# Reading a Nanobody Interface on a Bacterial Sugar Phosphatase

The surface covered here pairs a greasy strand edge with helices carrying charged and polar side chains. It belongs to D,D-heptose 1,7-bisphosphate phosphatase from Bacteroidota (the chain shown may be one domain of it). The binder is a nanobody, which reaches the surface with three loops, CDR1 to CDR3. The structures are computed, and so are the verdicts on binding: no measured affinity supports them.

Target: MQKAVFLDRDGVINDGTNYYTYTIDSFVFNPGIFEGLRMLQEQGYMLIVITNQSGVAKGVYTIADVESVHAHMVTQLQKRGITITHVYYCPHHPDVSTCQCRKPGTLLFEQAIAAYNIDIKKSYMIGDSKRDIEAAQKVGIQGILIAKNESIVPYCNTIISHE

Starting nanobody: DVQLVESGGGLVNPGGSLRLSCAASGRTISDLTMGWFRQAPGKEREFVVAITLFGITNDAVSLEGRFTISRDNAKNTVYLQINSLRPEDTAVYYCASSFIQNPDGRLPEGLYVYWGQGTLVTVSS

Predicted structure:
């Protein structure tokens, strides 16, 4: 079975100061993200992104915008030796429609666990919102709640030191 | 950075009850796993009880449910209620915390990042 670290996008990987980040120009990697993700990858963690992108449902941006930003994110990480196995996103909002993929819903975690044979007891979710931790907990994954835009490096150090 | 200060220790009679407090600063306890450990004279430190940010608790089975954790988020304080005190409960009691949230509320001691200085509980023999 494969150990993994799941990550929220906004406020964790990229600066989440603005409510919506949907252009390449506004997508700014948070301090320490490259170092932290490399540390996890070097210890054998698969890296998976799970993000709510409600701006699609709200008409603020499109699926094409989301996928353009995600392609940019993946490419920039790969240039630095960091492989993101998969980026899952939910384009829905309950004001517009119902779904099971918007966190704290568990559908995207369930899909990733099945697709990659994830060892949930050895895996973590890093998020800046309690809904991220709630979703992870419902599927048996350990949660790490950080402040928005905080460097993940100290948290990664604790994870790898206990291995 | 998180700072933890325990209080409420002292001398108690067997069969009595005691409540320990752990005042936290630096982060809100509602974002952390909070736990209690104890170290009896000549013994290794052992897990007593913990509570996650969602309120899920886990206590050491060997302590027979005599130890209960609770929290007051408004005071940023965690409590340990000890009932039916026995001489073997004599120990230094430590408050500890972690940013890691295990779904069942139990973490290995090495994953607790922040520690208090401890408070001594003595149960008269």
């Amino acid at each position: 079975m494969q150990k993994a670290v799941f990550l929220d996008r906004d406020g964790v990987i990229n600066d989440g100061t603005n409510y919506y980040t949907y252009t390449i120009d506004s997508f700014v990697f948070n301090p320490g993200i490259f170092e932290g993700l490399r540390m996890l990858q070097e210890q054998g963690y698969m890296l998976i992104v799970i993000t709510n992108q409600s701006g699609v449902a709200k008409g603020v941006y499109t699926i094409a915008d989301v996928e353009s930003v995600h392609a940019h994110m993946v490419t920039q990480l790969q240039k630095r030796g960091i492989t993101i196995t998969h980026v899952y996103y939910c384009p829905h909002h309950p004001d517009v429609s119902t779904c099971q993929c918007r966190k704290p819903g568990t559908l995207l975690f369930e899909q990733a666990i099945a697709a990659y044979n994830i060892d949930i007891k050895k895996s973590y979710m890093i998020g800046d919102s309690k809904r991220d931790i709630e979703a992870a907990q419902k599927v048996g994954i350990q949660g790490i709640l950080i402040a928005k835009n905080e460097s993940i490096v100290p948290y990664c150090n604790t994870i790898i030191s206990h291995e | 950075d998180v700072q933890l200060v325990e209080s409420g220790g002292g001398l108690v009679n067997p069969g009595g009850s005691l409540r320990l407090s752990c005042a936290a600063s630096g982060r809100t306890i509602s974002d952390l796993t909070m736990g209690w450990f104890r170290q009896a004279p000549g013994k290794e430190r052992e897990f007593v009880v913990a509570i996650t940010l969602f309120g899920i608790t886990n206590d050491a089975v060997s302590l027979e449910g005599r130890f209960t954790i609770s929290r007051d988020n408004a005071k940023n304080t965690v409590y340990l209620q000890i009932n039916s005190l026995r001489p073997e409960d004599t120990a230094v009691y430590y408050c500890a915390s972690s940013f890691i949230q295990n779904p069942d509320g139990r973490l290995p001691e090495g994953l607790y990042v922040y520690w208090g200085q401890g408070t001594l509980v003595t149960v008269s023999s």

Numbering simply counts along each chain, not by an antibody scheme. On the target, strand residues Leu145 and Ile144 offer greasy contacts, Lys130 and Glu150 offer opposite charges, and Gln137, Tyr155 and His162 add polar and aromatic ones. In the starting nanobody, CDR1 reaches Lys130 and Leu145, CDR2 lays Leu53 and Phe54 along the helix from Lys130 to Gln137, and CDR3 spans Gly143 to His162.

## 1. S30D, D31Y, Q101S, P103K

In the binder, Ser30 hydrogen-bonds to target Lys130 through its backbone, while Asp31 forms a salt bridge with Lys130 and touches Leu145. Gln101 lies against Ile133 and Gly143, pairing with Gly143 backbone to backbone. Pro103 rests on Gln137 and the stretch from Gly140 to Gln142.

This variant is more likely to bind, by the model, and becomes the best design so far. Asp30 now holds the salt bridge with Lys130, freeing Tyr31 to cover Leu145, Ile146 and Ala147. Ser101 keeps the Gly143 pairing and adds a hydrogen bond to Gln137; Lys103 makes only light contact. A likely reason is that an acid still meets Lys130 while an aromatic ring covers the greasy strand, though the four mutations cannot be separated.

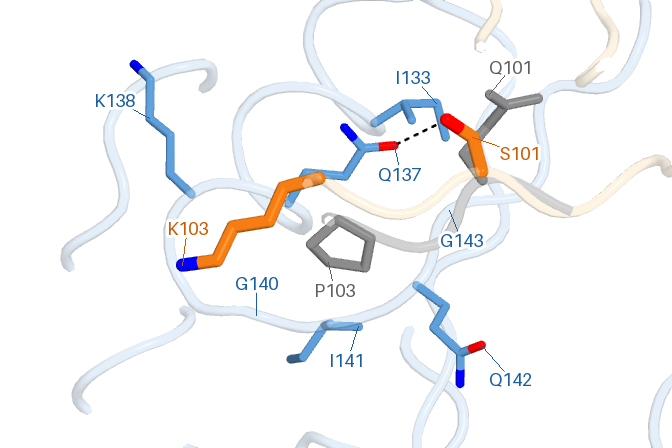
Q101S and P103K beside target residues Ile133, Gln137 and Gly143, with the old side chains gray, the new ones orange and the target's residues blue. These views use one predicted model apiece and draw its polar contacts as dashes; the text counts only contacts that most of the models share.

## 2. R27Y, F99L, I100T, G110E

Arg27 of the binder bridges to target Glu150 and hydrogen-bonds to Tyr155. Phe99 lies on Tyr155, Ile100 fills a spot between Tyr124, Gln142 and Ile144, and Gly110 grazes His162.

By the model, this variant is much less likely to bind, so the previous design stays. The nanobody is placed differently: Tyr27 meets Lys121, Leu99 and Thr100 shift to Gln137 and Gly143, and Glu110 bridges to Lys130. Losing the positive charge opposite Glu150 may contribute, but the other three mutations could matter as much.

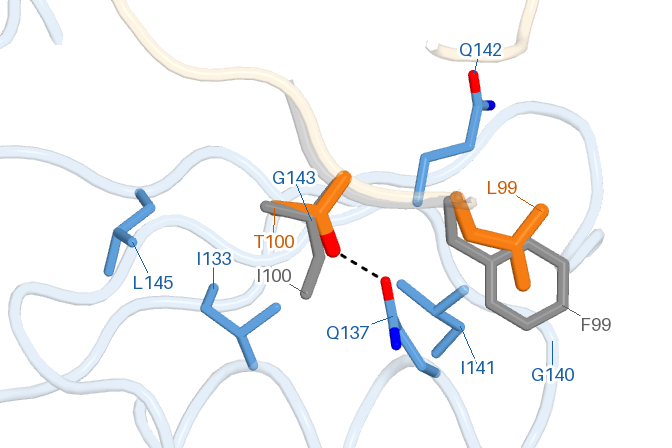
I100T and F99L near target residues Ile133, Gln137 and Gly143, with the old binder laid onto the new pose.

## 3. D30E, Y31V, F54W, F99M

Asp30 holds Lys130, Tyr31 covers Leu145 to Ala147, Phe54 lies along Lys130, Ile133, Glu134 and Gln137, and Phe99 touches Tyr155.

The model rates this variant much less likely to bind, and it is not carried forward. It finds no placement it trusts, so new contacts cannot be read. D30E keeps the charge, so charge alone does not explain the drop; the changes in side-chain size are possible causes.

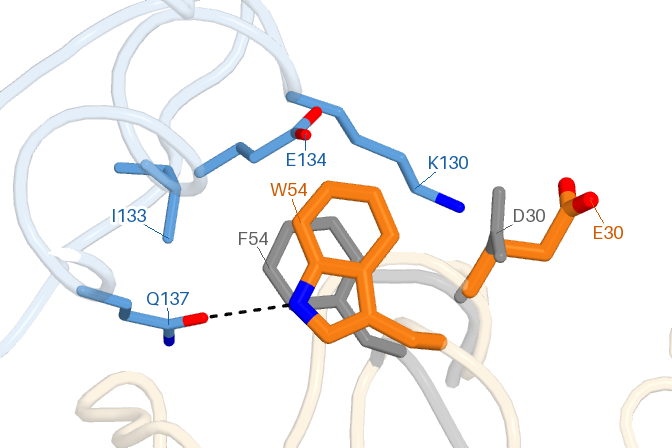
F54W and D30E beside target residues Lys130, Ile133, Glu134 and Gln137.

## 4. R27Q, I100L, S101N, K103Y

Here Arg27 loses its charge opposite Glu150. Ile100 sits among Tyr124, Gln142 and Ile144, Ser101 bonds to Gln137 and Gly143, and Lys103 skims Gln137, Lys138 and Gly140.

Again the variant is much less likely to bind, by the model, and the best design so far is unchanged. Without a dependable pose, the contacts cannot say which mutation hurts. Neutral Gln27 cannot form a salt bridge with Glu150, which is one plausible cost.

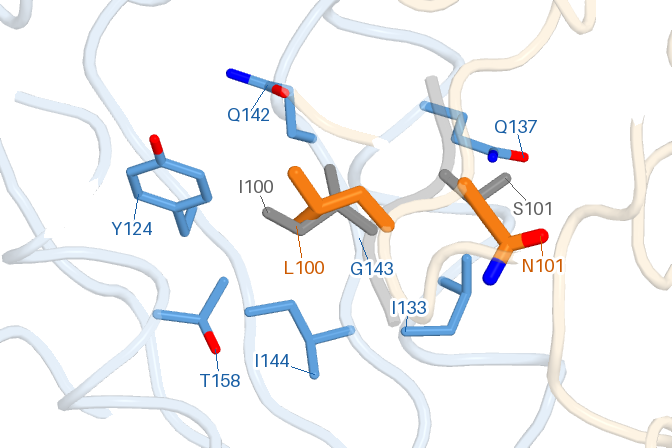
I100L and S101N near target residues Tyr124, Gln137, Gly143 and Ile144.

## 5. Y31F, F54L, I100V, P108E

Three of these mutations trim greasy or aromatic contacts: Tyr31 on Leu145 to Ala147, Phe54 on the helix, and Ile100 on Tyr124, Gln142 and Ile144. The fourth replaces Pro108, which leans on His162, with an acid.

The model sees this variant as about equally likely to bind, so the earlier design is kept. Phe31 and Val100 retain their partners, Leu54 loses only Gln137, and Glu108 adds a hydrogen bond to His162. The likely reason is that greasy character survives at the first three positions.

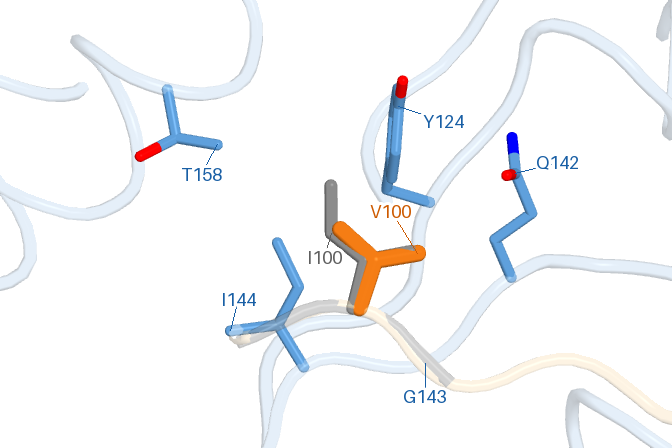
I100V among target residues Tyr124, Gln142, Gly143, Ile144 and Thr158.

## 6. F99A

This single mutation shrinks a large aromatic side chain in CDR3 to a methyl group. Phe99 rests on target Tyr155.

The variant is more likely to bind, by the model, and is the best design so far. Because it stands alone, F99A earns the credit. Ala99 still touches Tyr155, so the contact list does not explain the gain; relief of crowding is only a guess.

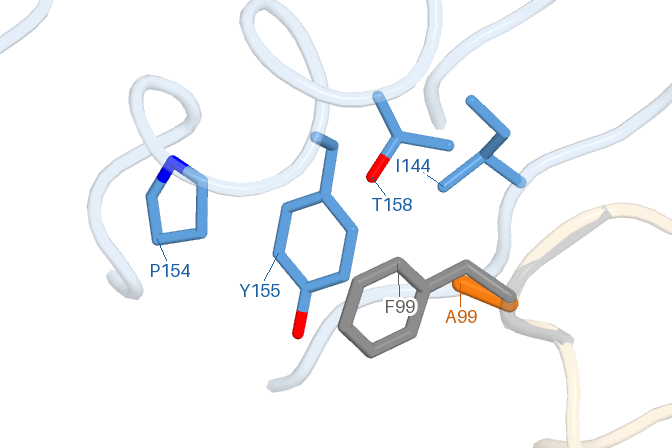
F99A near target residues Ile144, Pro154, Tyr155 and Thr158.

## 7. Y31F, K103R, L111E, V113I

Tyr31 covers Leu145 to Ala147, Lys103 lies against Gln137, Leu111 against His162, and Val113 only brushes Thr158.

This variant is much less likely to bind, by the model, and is set aside with no reliable pose. Y31F was part of the evenly rated variant 5, so it is an unlikely sole cause. L111E, which swaps a greasy contact for a charge, is a candidate, but nothing isolates it.

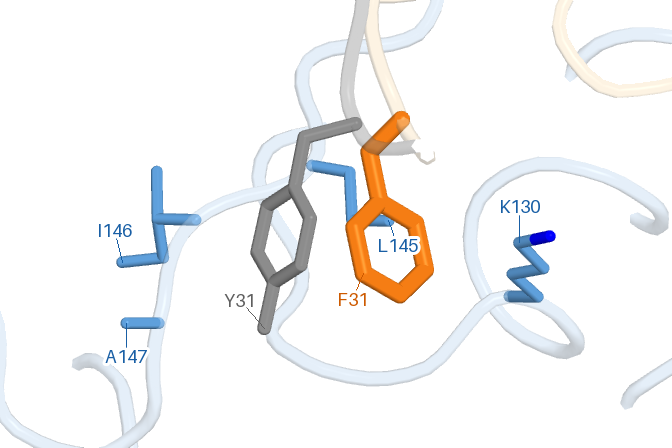
Y31F by target residues Lys130, Leu145, Ile146 and Ala147, with the variant laid onto the earlier design's pose.

## 8. F54L, I100F, S101N, L107T

Phe54 spans the helix from Lys130 to Gln137, Ile100 sits by Tyr124, Gln142 and Ile144, Ser101 bonds to Gln137 and Gly143, and Leu107 lightly meets Gln142.

Much less likely to bind, by the model, this variant leaves the best design so far in place. No firm pose emerges. F54L appeared without harm in variant 5, so suspicion shifts toward the others, perhaps the bulkier ring at position 100.

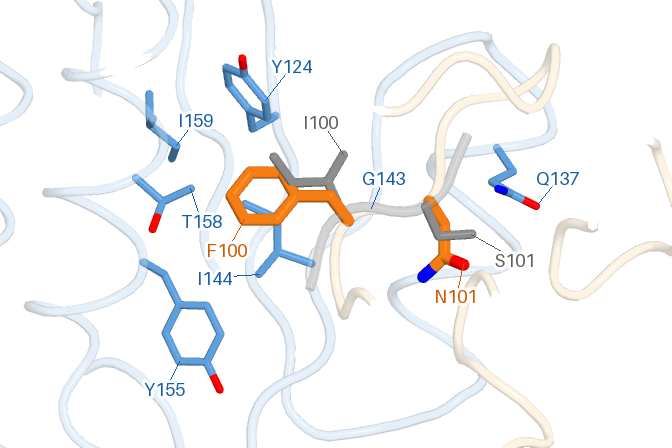
I100F and S101N near target residues Tyr124, Gln137, Gly143, Ile144 and Tyr155.

## 9. R27G, D30G, L53S, N102G

Arg27 pairs with Glu150 and Tyr155, Asp30 with Lys130, and Leu53 lies on Lys130 and Leu145. Asn102 makes slight contact with Gln137 and Gln142.

The model considers this variant much less likely to bind, and the earlier design remains. Its pose is too uncertain to read. Two salt bridges and a greasy side chain are removed at once, a plausible cause that cannot be divided among the mutations.

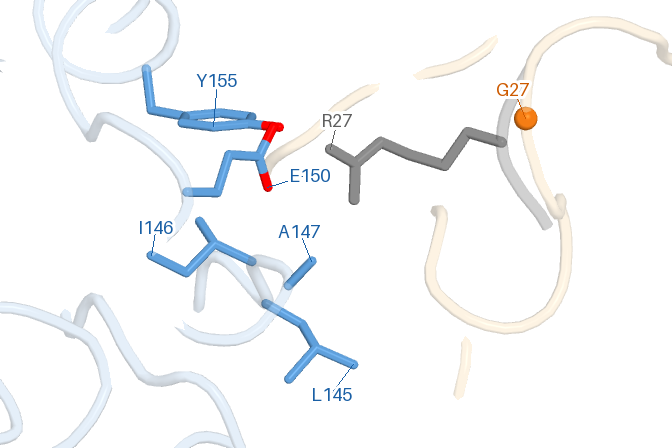
R27G near target residues Leu145, Glu150 and Tyr155, with the variant laid onto the earlier design's pose.

## 10. T28S

Thr28, in CDR1, has no lasting contact with the target. Serine keeps the hydroxyl and drops a methyl group.

By the model, the variant is about as likely to bind as before, and is not adopted. Ser28 also stays clear of the target, which fits the small effect. Elsewhere, the backbone of Ser101 gains a hydrogen bond to Gln137.

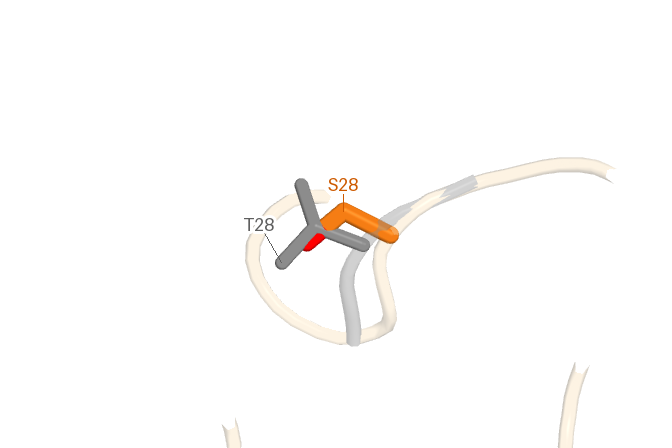
T28S, with no target residue close enough to be drawn.

## 11. L53E, F54Y, K103Y, G110P

Leu53 rests on Lys130 and Leu145, Phe54 on the helix, and Lys103 on Gln137. Gly110 grazes His162.

This variant is much less likely to bind, by the model, so the design from variant 6 still leads. No trustworthy pose shows where the new side chains go. Proline is stiffer than glycine and may disturb CDR3, but the blame stays shared.

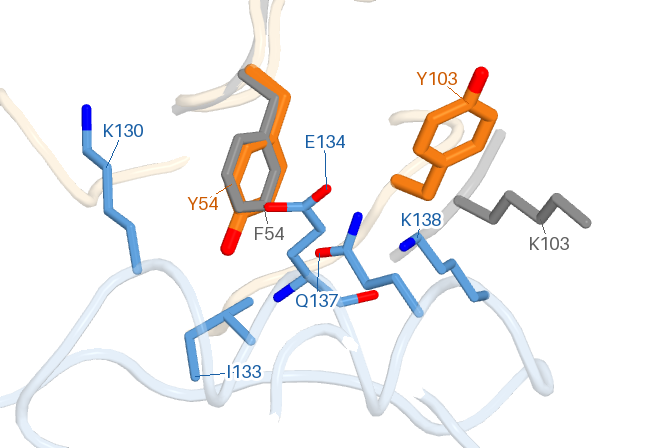
F54Y and K103Y near target residues Lys130, Glu134, Gln137 and Lys138, with the variant laid onto the earlier design's pose.

## 12. Y31R, F54I, S101I, L107V

Tyr31 covers the greasy Leu145 to Ala147 stretch, Phe54 the helix, and Ser101 bonds to Gln137 and Gly143. Leu107 has a marginal contact with Gln142.

The model makes this variant much less likely to bind, and it goes no further. The pose is unresolved. Y31R puts a charge where a ring met greasy residues, and S101I removes a hydroxyl; either could contribute.

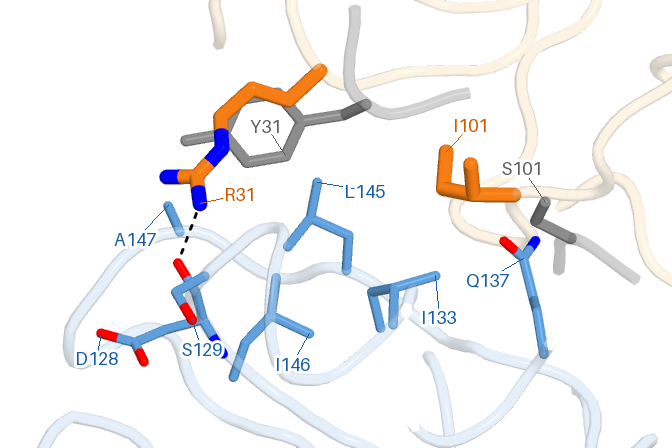
Y31R and S101I near target residues Ile133, Gln137, Leu145, Ile146 and Ala147.

## 13. T28S, I56T, N102S, L107I

None of these positions is a main contact. Thr28 and Ile56 stand off the target, Asn102 lightly touches Gln137 and Gln142, and Leu107 grazes Gln142.

This variant is more likely to bind, by the model, and becomes the best design so far. Yet contacts barely change: Ser102 keeps a faint touch on Gln137, and Ile107 has none. They do not explain the gain. T28S alone made no difference, so the benefit probably involves the other mutations.

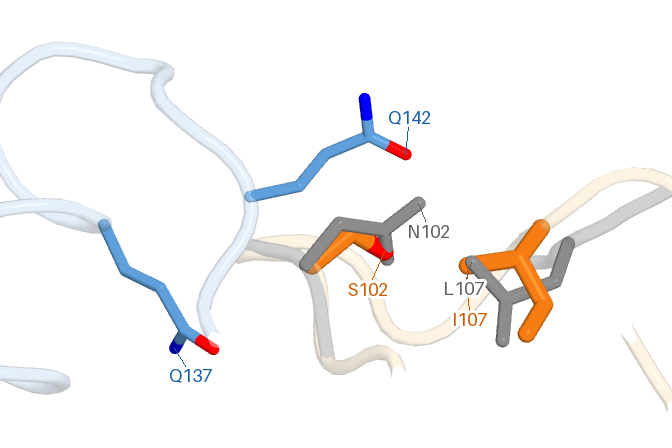
N102S and L107I near target residues Gln137 and Gln142.

## 14. S101Q, S102N, G110S, L111S

Ser101 bonds to Gln137 and Gly143, and Ser102 barely meets Gln137. Gly110 hydrogen-bonds to His162 through its backbone, and Leu111 lies against that histidine.

The variant is less likely to bind, by the model, and the best design so far holds. Gln101 keeps the Gly143 pairing and touches Ile133, but Ser110 loses its hydrogen bond, and Ser111 trades greasy contact for a polar one. Weaker cover at His162 may matter, though the mutations are not separated.

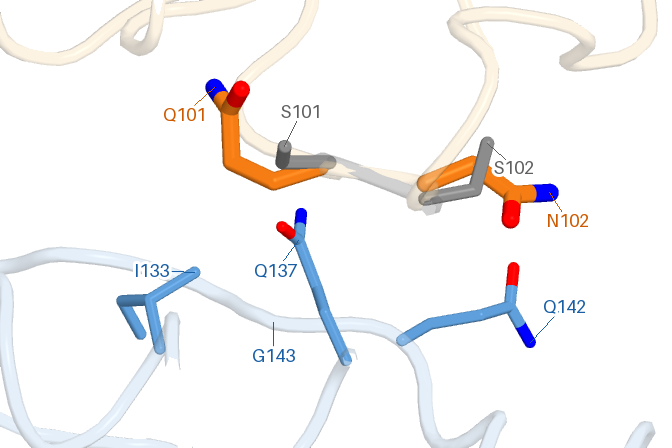
S101Q and S102N near target residues Ile133, Gln137, Gln142 and Gly143.

## 15. F54T, A99T, S101Y, S102L

Phe54 covers the helix, Ala99 touches Tyr155, Ser101 bonds to Gln137 and Gly143, and Ser102 makes faint contact with Gln137.

Much less likely to bind, by the model, this variant is dropped, with no clear pose to inspect. F54T gives up a large greasy surface, and S101Y adds bulk where a small side chain fits; these are possible reasons, not isolated ones.

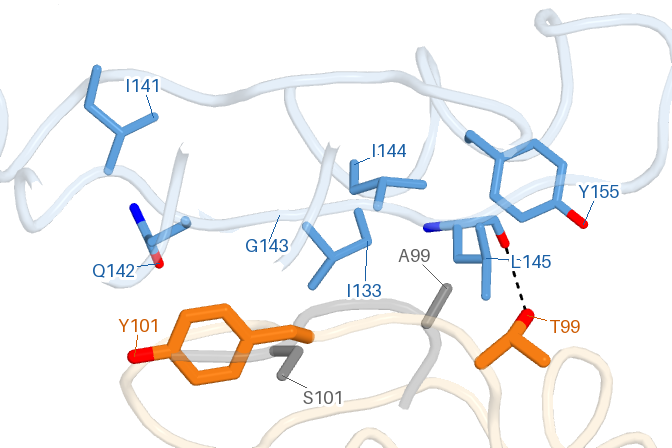
S101Y and A99T near target residues Ile133, Gly143, Ile144 and Tyr155.

## What this target wants from a binder

The overall best is variant 13, which the model rates much more likely to bind than the starting nanobody.

Final design: DVQLVESGGGLVNPGGSLRLSCAASGRSIDYLTMGWFRQAPGKEREFVVAITLFGTTNDAVSLEGRFTISRDNAKNTVYLQINSLRPEDTAVYYCASSAISSKDGRIPEGLYVYWGQGTLVTVSS

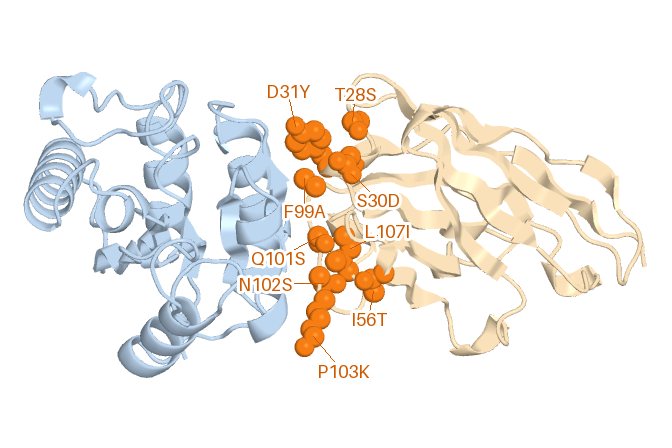
The whole final complex, with the target pale blue, the binder pale orange and the side chains that differ from the start as orange spheres.

The predictions favor opposite charges at two points: Arg27 facing Glu150 and Asp30 facing Lys130. They favor an aromatic ring at 31 over Leu145 to Ala147, and greasy side chains at 53 and 54 along Lys130 and its helix. At 100, isoleucine suits the spot by Ile144, and valine appears tolerable.

In CDR3, small Ala99 is the clearest lesson, because it was tested alone against phenylalanine. Ser101 serves Gln137 and Gly143, and Leu111 gives greasy cover to His162. Changes at 28, 56, 102 and 107 show that positions with little or no contact can still matter as a group.

The predictions advise against removing the charges at 27 and 30, placing a charge at 31, or enlarging residue 101. These cautions come from grouped mutations, so they remain tentative.